Side-chain replacements in a minibinder against a Nocardiaceae sensory transduction regulator

The target, a sensory transduction regulator from Nocardiaceae or possibly one domain of it, has the sequence: MSDAAQTLLARTEAALAPLGAVERADDGSLRFEYSGALCSVSAMTLTDGLDVLALTCVLAWDVPASDAVPQRIATLNADIQFGTVLAVDRGETVDVILRYTFPAGGLDDTALTTMVLLVLSATADARETLA

The starting design is a 78-residue minibinder: SQKKMLEEAYEQWKEFMKYVRDLKRSGEAESFEEFFDAVEEYIEEGEEEYEEDPEDAKFSETVLQMAKAWLKLQRALQ

Predicted starting complex, target first:
Amino acid sequence: MSDAAQTLLARTEAALAPLGAVERADDGSLRFEYSGALCSVSAMTLTDGLDVLALTCVLAWDVPASDAVPQRIATLNADIQFGTVLAVDRGETVDVILRYTFPAGGLDDTALTTMVLLVLSATADARETLA
Amino acid sequence: SQKKMLEEAYEQWKEFMKYVRDLKRSGEAESFEEFFDAVEEYIEEGEEEYEEDPEDAKFSETVLQMAKAWLKLQRALQ
């Protein structure tokens, strides 16, 4: 992880701190729970001056694989403004996640916090819809 | 309040993305570069509007930062 990505991740950890416990995983990512969803945040520098955050939030585990799953995902993605909902194929089951990667290194702390909270709000809304 | 700020940012982002989608659907841009330049001009217009009158601007400083970051990423992925 580059120094810029480490700095961005530290800023993100500070933004998340008011929401609850945040852990650093062995791979360097931030791990936390938001509204029942297990969430992960990583940071990387794609190219000079472009530092990005990648958020992954689990919406549902072990969903039975069926033709209904792609239709539910398409419905969610039609209205979502922050993130994309994806199925992770495990054969007989799928896991449903929300993922959003956005450039964050150029954002001030207010804008960074706003983006993170908007993604988490989208996660909570998507989980409620799937329930 | 934080909730009010988030709701405002959400609606402004929706407006920005509507412009992006409408521009894509219009077919007026003949290349990716023309498309990105048009989006950049829209953001710059929003920045000028914010500098002149922040209270009446279409986009807050926060959303303008988000839009600029979004565009920078789209250019890099192309």
């Amino acid at each position: 992880m580059s120094d810029a990505a480490q700095t961005l991740l530290a800023r993100t950890e500070a933004a998340l701190a008011p929401l609850g416990a945040v852990e650093r995983a062995d791979d360097g990512s931030l791990r936390f729970e938001y509204s029942g969803a297990l969430c992960s945040v990583s940071a990387m520098t794609l190219t000079d001056g472009l530092d990005v955050l990648a958020l992954t939030c689990v919406l549902a585990w072990d969903v039975p694989a069926s033709d209904a799953v792609p239709q539910r995902i398409a419905t969610l993605n039609a209205d979502i403004q922050f993130g994309t909902v994806l199925a992770v194929d495990r054969g007989e089951t799928v896991d449903v996640i929300l993922r959003y990667t956005f450039p964050a290194g150029g954002l001030d702390d207010t804008a960074l916090t706003t983006m993170v909270l908007l993604v988490l709000s989208a996660t909570a809304d998507a989980r409620e819809t799937l329930a | 309040s934080q909730k009010k700020m988030l709701e405002e940012a959400y609606e402004q982002w929706k407006e920005f993305m509507k412009y992006v989608r409408d521009l894509k659907r219009s077919g007026e841009a003949e290349s990716f570069e023309e498309f990105f330049d048009a989006v950049e001009e829209y953001i710059e217009e929003g920045e000028e509007e914010y500098e002149e009158d922040p209270e009446d601007a279409k986009f807050s400083e926060t959303v303008l930062q988000m839009a600029k970051a979004w565009l920078k990423l789209q250019r890099a992925l192309q």

The site on the target combines a helical face bearing Ala111, Thr114, Met115, Leu117 and Leu118, strands bearing Leu46, Leu50, Val52 and Phe102, and loops bearing Gly49, Gln81, Phe82, Pro103 and Asp108. The binder's first helix initially lies against the target's helical face and its Gln81 and Phe82, while the third runs from the helical face past Pro103 to Leu50. All structures and changes in binding described here are computed predictions, not experimental observations. Each trial modifies the best design so far and is compared with it, and only improvements are carried forward.

The first trial introduces Y10Q/A69I, and predicted affinity falls sharply. In the starting design, binder Tyr10 rests against target Gln81 and Phe82, and binder Ala69 against target Pro103. The variant cannot be placed reliably on the target. Glutamine removes an aromatic surface and isoleucine may crowd the proline, but their effects cannot be separated.

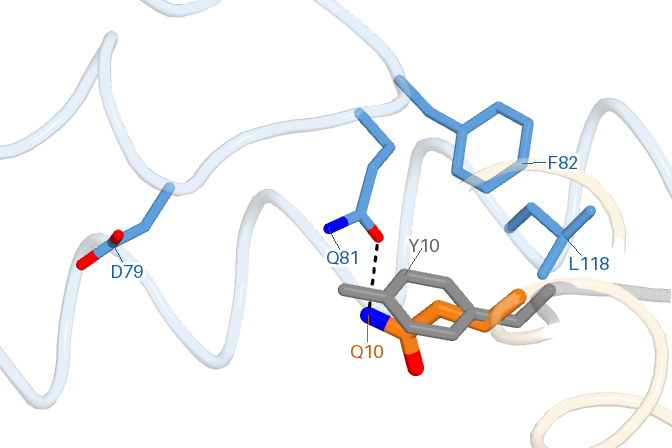
Y10Q near target Gln81, Phe82 and Leu118, with the old side chain gray, the new one orange and target residues blue. Each close-up shows one of several predicted models, with close polar atoms joined by dashes; the text follows the consensus of the predictions, so the two can differ.

With Y10I/M17K/L73W, predicted affinity rises. Binder Leu73 touches only target Pro103, whereas Trp73 also reaches Leu46, Leu50, Val52 and Thr101, a largely nonpolar patch that plausibly suits a broad indole ring. Binder Ile10 trades the tyrosine's partners for target Leu118, and Lys17 makes no lasting contact where methionine grazes target Gln81. Although no single replacement can be credited, all three are carried forward.

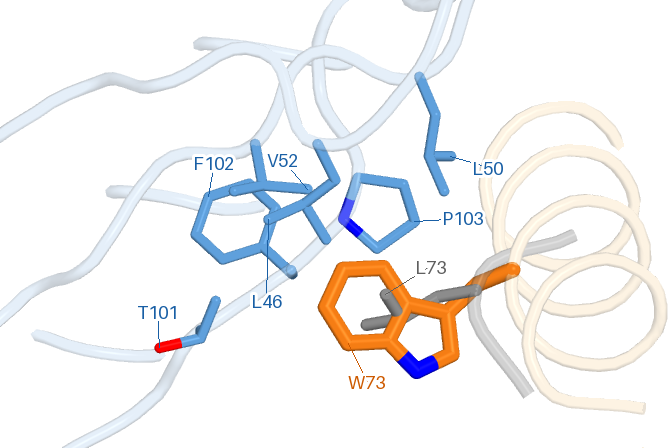
L73W beside target Leu46, Leu50, Val52, Thr101 and Pro103.

W70M alone causes a steep fall in predicted affinity. Binder Trp70, in the third helix, only brushes target Pro103, yet the methionine variant has no dependable binding position. So marginal a contact does not explain the loss.

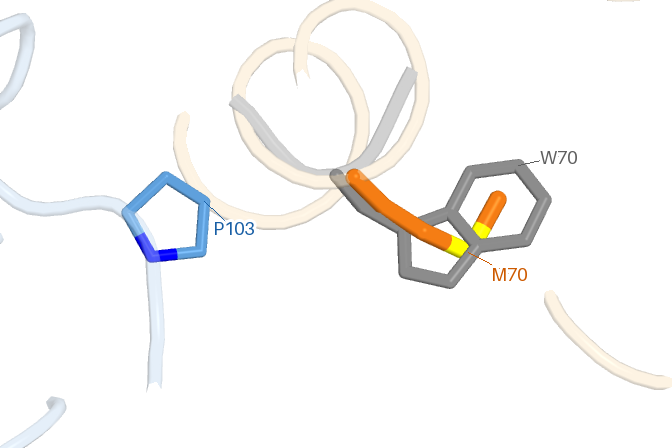
W70M near target Pro103, with the variant laid onto the earlier design's pose.

Predicted affinity falls with M66L/K72V/W73F. Binder Phe73 retains target Leu46 and Pro103 but misses Leu50, Val52 and Thr101. Binder Val72 cannot make the lysine's hydrogen bond to the backbone of target Gly49 and only skims Leu50. At binder position 66, leucine keeps target Met115 and gains Leu107 but gives up Phe82 and Leu118. Each new side chain has a shorter reach, and any of them could contribute.

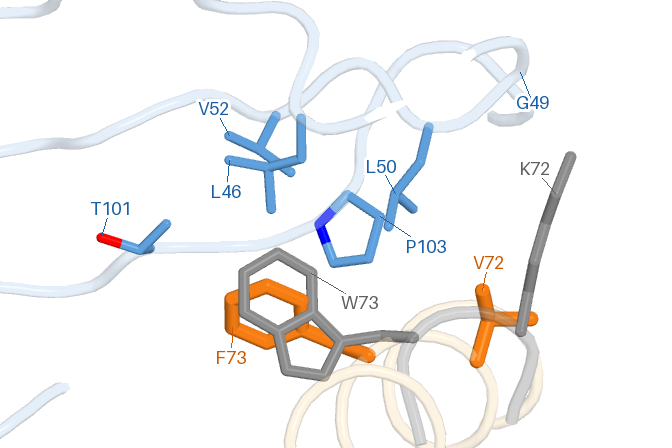
W73F and K72V near target Leu46, Gly49, Leu50, Val52 and Pro103.

I10L leaves predicted affinity essentially unchanged. The binder side chain shifts from target Leu118 to Gln81 and Phe82; elsewhere, binder Lys72 gains target Leu50 and binder Ala69 loses target Pro103. The two isomers seem to offer comparably useful nonpolar surfaces, and isoleucine stays.

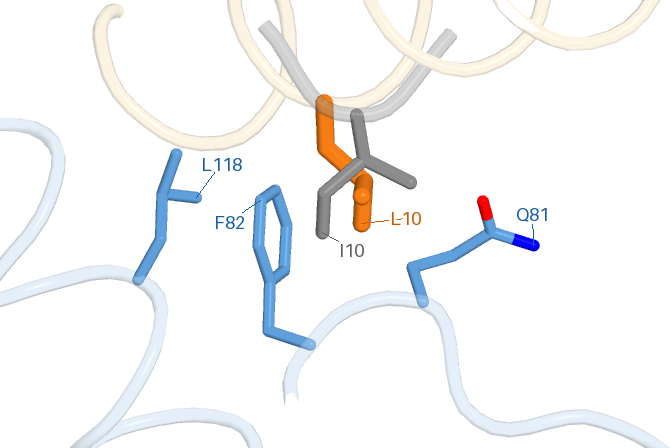
I10L among target Gln81, Phe82 and Leu118.

The next trial combines L6S/Q65A/W73A, and predicted affinity falls a long way. The replacements remove binder Leu6 from target Leu117 and Leu118, binder Gln65 from its hydrogen bonds with the backbone and side chain of target Asp108, and binder Trp73 from the strand patch. No convincing complex emerges, probably because small side chains cannot maintain these widely separated contacts.

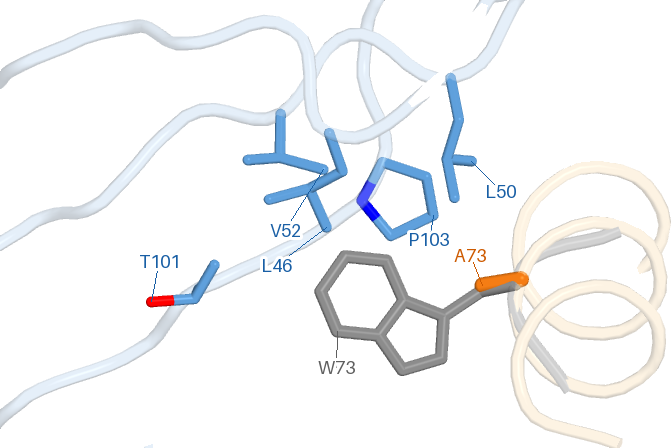
W73A facing target Leu46, Leu50, Val52 and Pro103, with the variant superimposed on the earlier pose.

Q65A/A69S/A76L brings a large fall in predicted affinity. Alanine at binder position 65 cannot reproduce the glutamine's bonds to target Asp108, binder Ser69 introduces a hydroxyl where alanine meets nonpolar target Pro103, and binder Leu76 adds bulk where alanine just reaches target Leu50. The variant's placement is uncertain, so these remain candidate explanations.

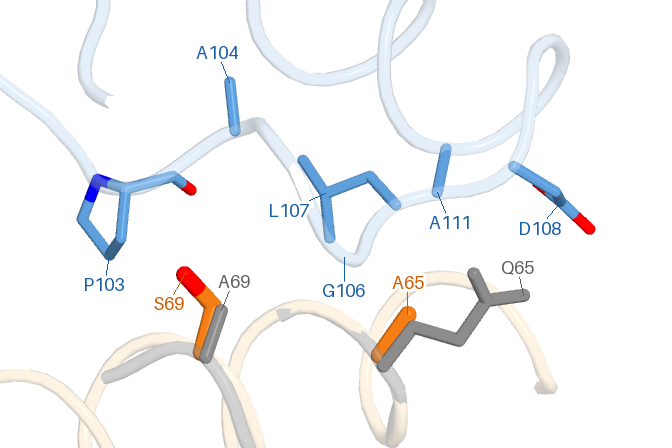
Q65A and A69S near target Pro103, Asp108 and Ala111, with the variant laid onto the earlier pose.

When L6Y is made on its own, predicted affinity falls heavily. Binder Leu6 nestles against Leu117 and Leu118 on the target helix, whereas the tyrosine variant finds no reliable fit. A larger, rigid ring with a polar tip is probably ill suited to this aliphatic contact.

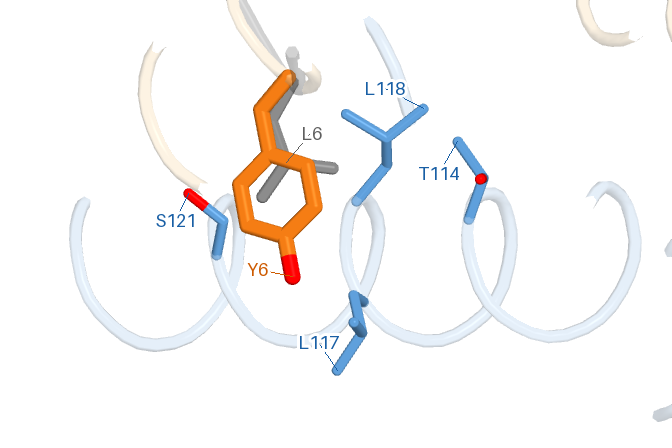
L6Y beside target Thr114, Leu117, Leu118 and Ser121.

A9V/Q12E produces a rise in predicted affinity. Binder Ala9 touches target Leu118; valine keeps that contact and adds Thr114, while neighboring binder Ile10 gains target Phe82. Binder residue 12 has no persistent target contact as either glutamine or glutamate. Fuller packing by valine is the more direct explanation, although an effect of the added charge cannot be excluded. The pair joins the best design so far.

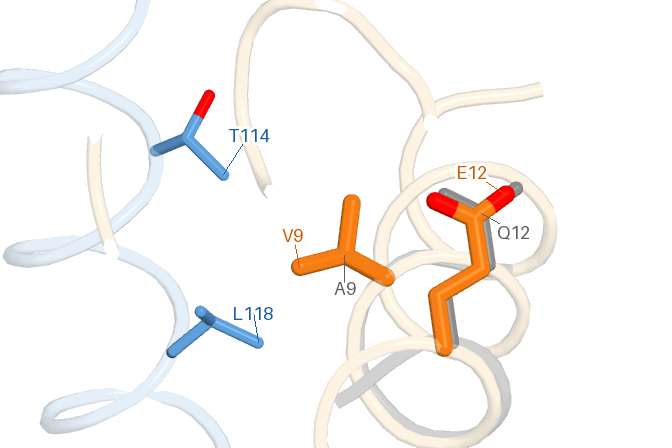
A9V and Q12E, with target Thr114 and Leu118.

Predicted affinity falls markedly with V9Q. The binder's glutamine loses the valine's contact with target Leu118 and scarcely reaches Thr114, while binder Trp73 exchanges target Phe102 for Val52. Since alanine and valine both pack on Leu118, position 9 appears to favor a compact nonpolar group over a longer polar amide.

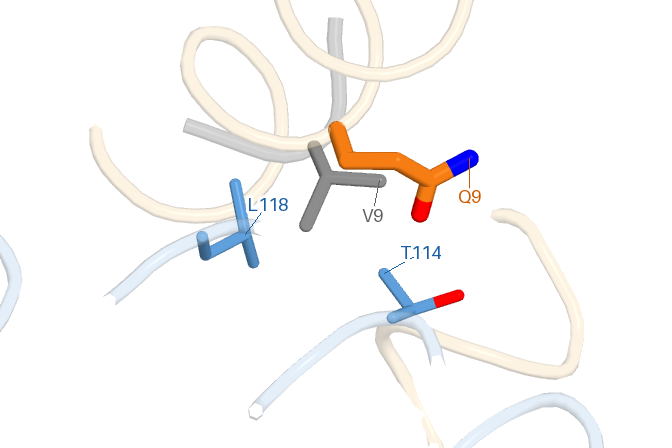
V9Q next to target Thr114 and Leu118.

For A69I/K72F, the fall in predicted affinity is large. Binder Ala69 sits against target Pro103 and binder Lys72 hydrogen bonds to the backbone of target Gly49, but the variant has no well-defined position. Phenylalanine cannot donate that bond, and isoleucine may be too bulky. A69I also features in the first trial, which casts suspicion on it without isolating it.

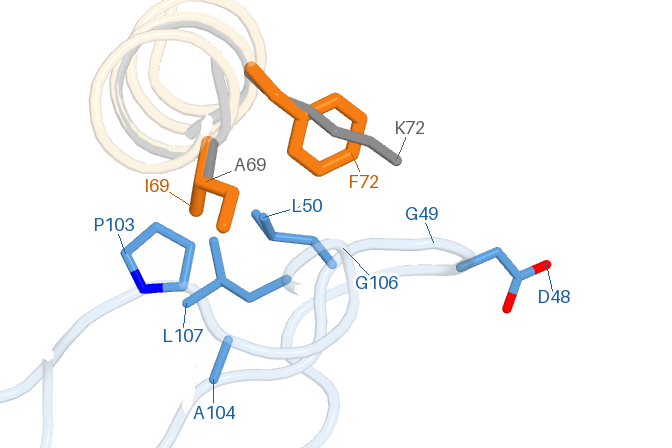
A69I and K72F near target Gly49, Leu50 and Pro103, with the variant superimposed on the earlier pose.

I10L/Q65K/A69S sends predicted affinity falling steeply. The model no longer places the binder with confidence. Leucine at binder position 10, where isoleucine now meets target Phe82 and Leu118, is neutral in an earlier trial, so the other replacements are likelier causes. Binder Lys65 could complement the charge of target Asp108 but may not match the glutamine's hydrogen-bond geometry, and binder Ser69 again brings polarity to target Pro103.

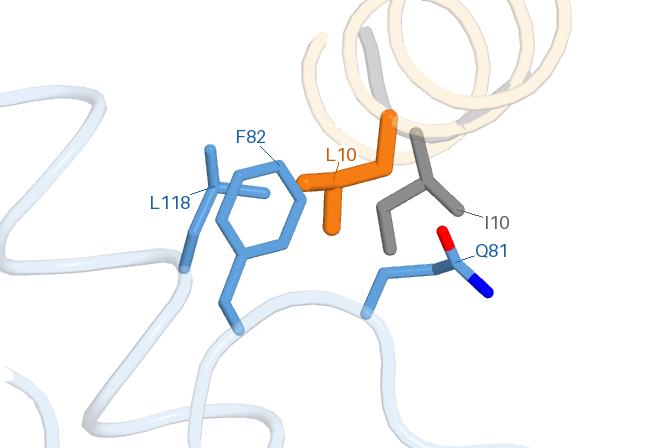
I10L near target Gln81, Phe82 and Leu118, with the variant laid onto the earlier pose.

With W70H, predicted affinity rises, and the replacement is kept. Binder His70 packs against target Pro103, which tryptophan only grazes. Binder Met5, Thr62 and Met66 gain target Thr114, Met115 and Phe102 respectively, while binder Gln2, Val9 and Gln65 lose target Leu117, Thr114 and Ala111. The smaller ring may let the helices settle differently, but size alone cannot account for this, given the methionine result.

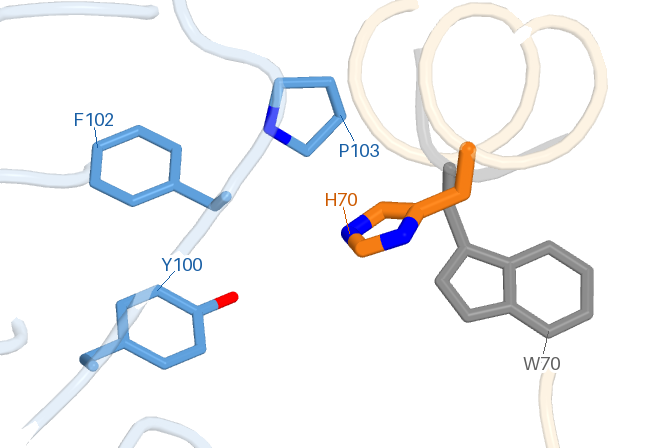
W70H beside target Tyr100, Phe102 and Pro103.

R21K makes no appreciable difference to predicted affinity. Neither side chain at this first-helix position of the binder holds a steady contact with the target, and the positive charge is conserved, which probably explains the indifference. Arginine is retained.

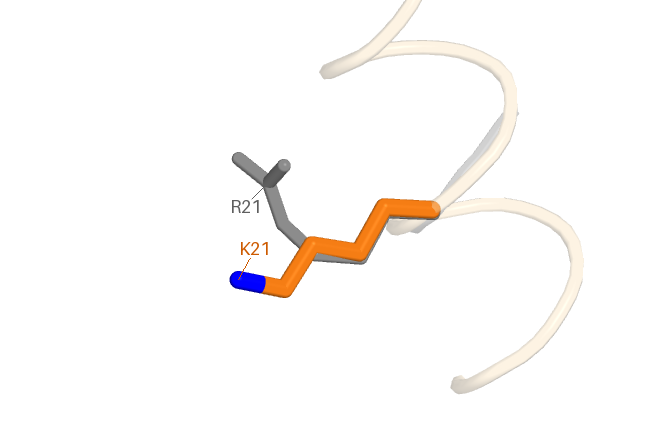
R21K, with no target residue close enough to be drawn.

Following K17L/W73Y, predicted affinity falls substantially. Binder Lys17, which by now hydrogen bonds to target Gln81, gives way to a leucine that leans on Phe82. Binder Tyr73 keeps target Leu46, Leu50, Val52 and Pro103 but loses Phe102. The first helix also changes partners: binder Val9 moves from target Leu118 to Thr114, and binder Met5 and Ile10 lose target Thr114 and Gln81 respectively. The lost bond, the smaller ring or both may be responsible.

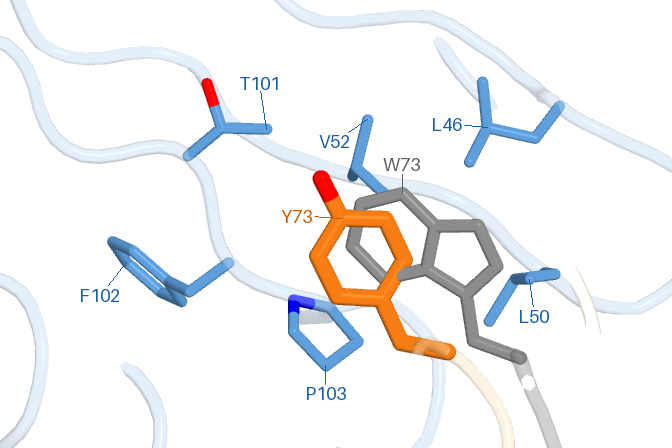
W73Y among target Leu46, Leu50, Val52, Phe102 and Pro103.

W13A/Q65E leads to a deep fall in predicted affinity. Alanine removes the large surface that binder Trp13 presents to target Phe82. Glutamate at binder position 65 cannot donate hydrogen bonds as the amide does, and it would bring negative charge to target Asp108, already close to binder Glu61. Either change could explain why the variant lacks a credible bound arrangement.

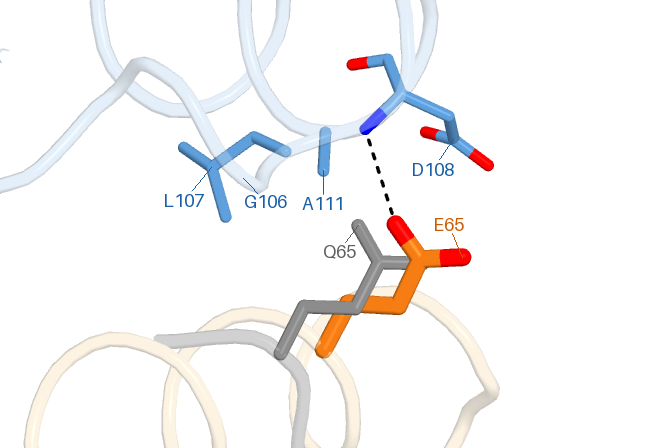
Q65E near target Gly106, Leu107, Asp108 and Ala111, with the variant superimposed on the earlier pose.

Predicted affinity stays about level with H70T, so histidine remains. Binder Thr70 makes only glancing contact with target Pro103, suggesting that the histidine's closer packing is dispensable. Both residues are polar and smaller than tryptophan, but the contacts do not reveal why methionine fares so much worse.

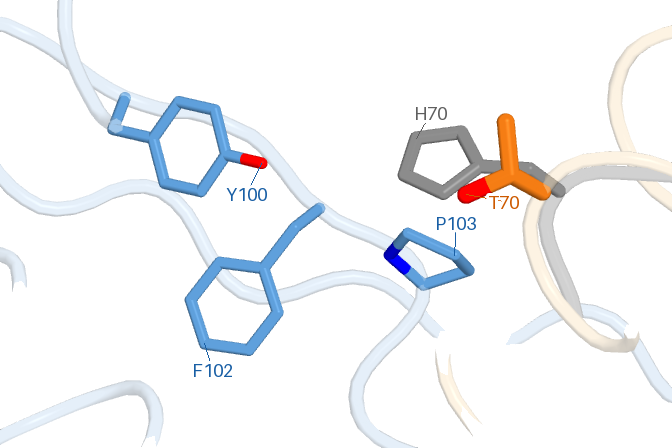
H70T beside target Tyr100, Phe102 and Pro103.

The best design overall carries A9V/Y10I/Q12E/M17K/W70H/L73W. Its interface is modelled with confidence, and its predicted affinity is far above that of the starting design. Its sequence is: SQKKMLEEVIEEWKEFKKYVRDLKRSGEAESFEEFFDAVEEYIEEGEEEYEEDPEDAKFSETVLQMAKAHLKWQRALQ

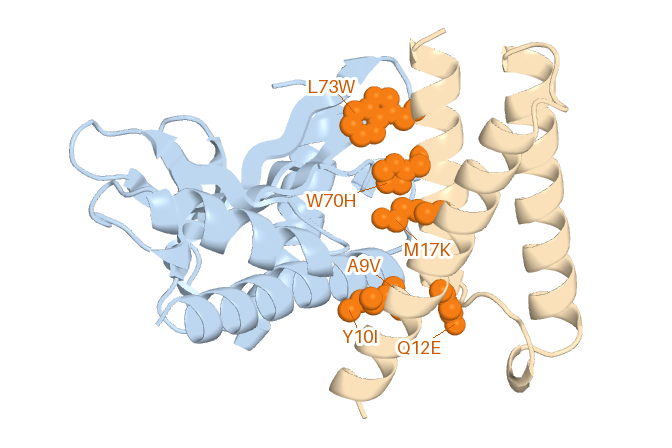
The final complex, with the target pale blue, the binder pale orange and side chains that differ from the start as orange spheres.

Against target Phe82, Leu117 and Leu118, the predictions favor aliphatic side chains on the binder's first helix: leucine at 6, valine at 9, and isoleucine or leucine at 10. Tyrosine at 6 and glutamine at 9 are best avoided. The favored design also places binder Trp13 on target Phe82 and binder Lys17 within hydrogen-bonding reach of target Gln81, although neither is tested alone.

On the binder's third helix, the predictions favor Gln65 bonding to target Asp108, Met66 against target Phe102, Leu107 and Met115, a small Ala69 at target Pro103, Lys72 bonding to target Gly49, and a broad Trp73 across the strand patch. These preferences come from combined replacements and are individually less certain. Binder position 70 does best with histidine or threonine and poorly with methionine. Overall, the modelled target favors closely fitted nonpolar side chains with hydrogen-bond donors facing its loops, and disfavors combinations that strip away those donors or shrink the tryptophans at binder positions 13 and 73.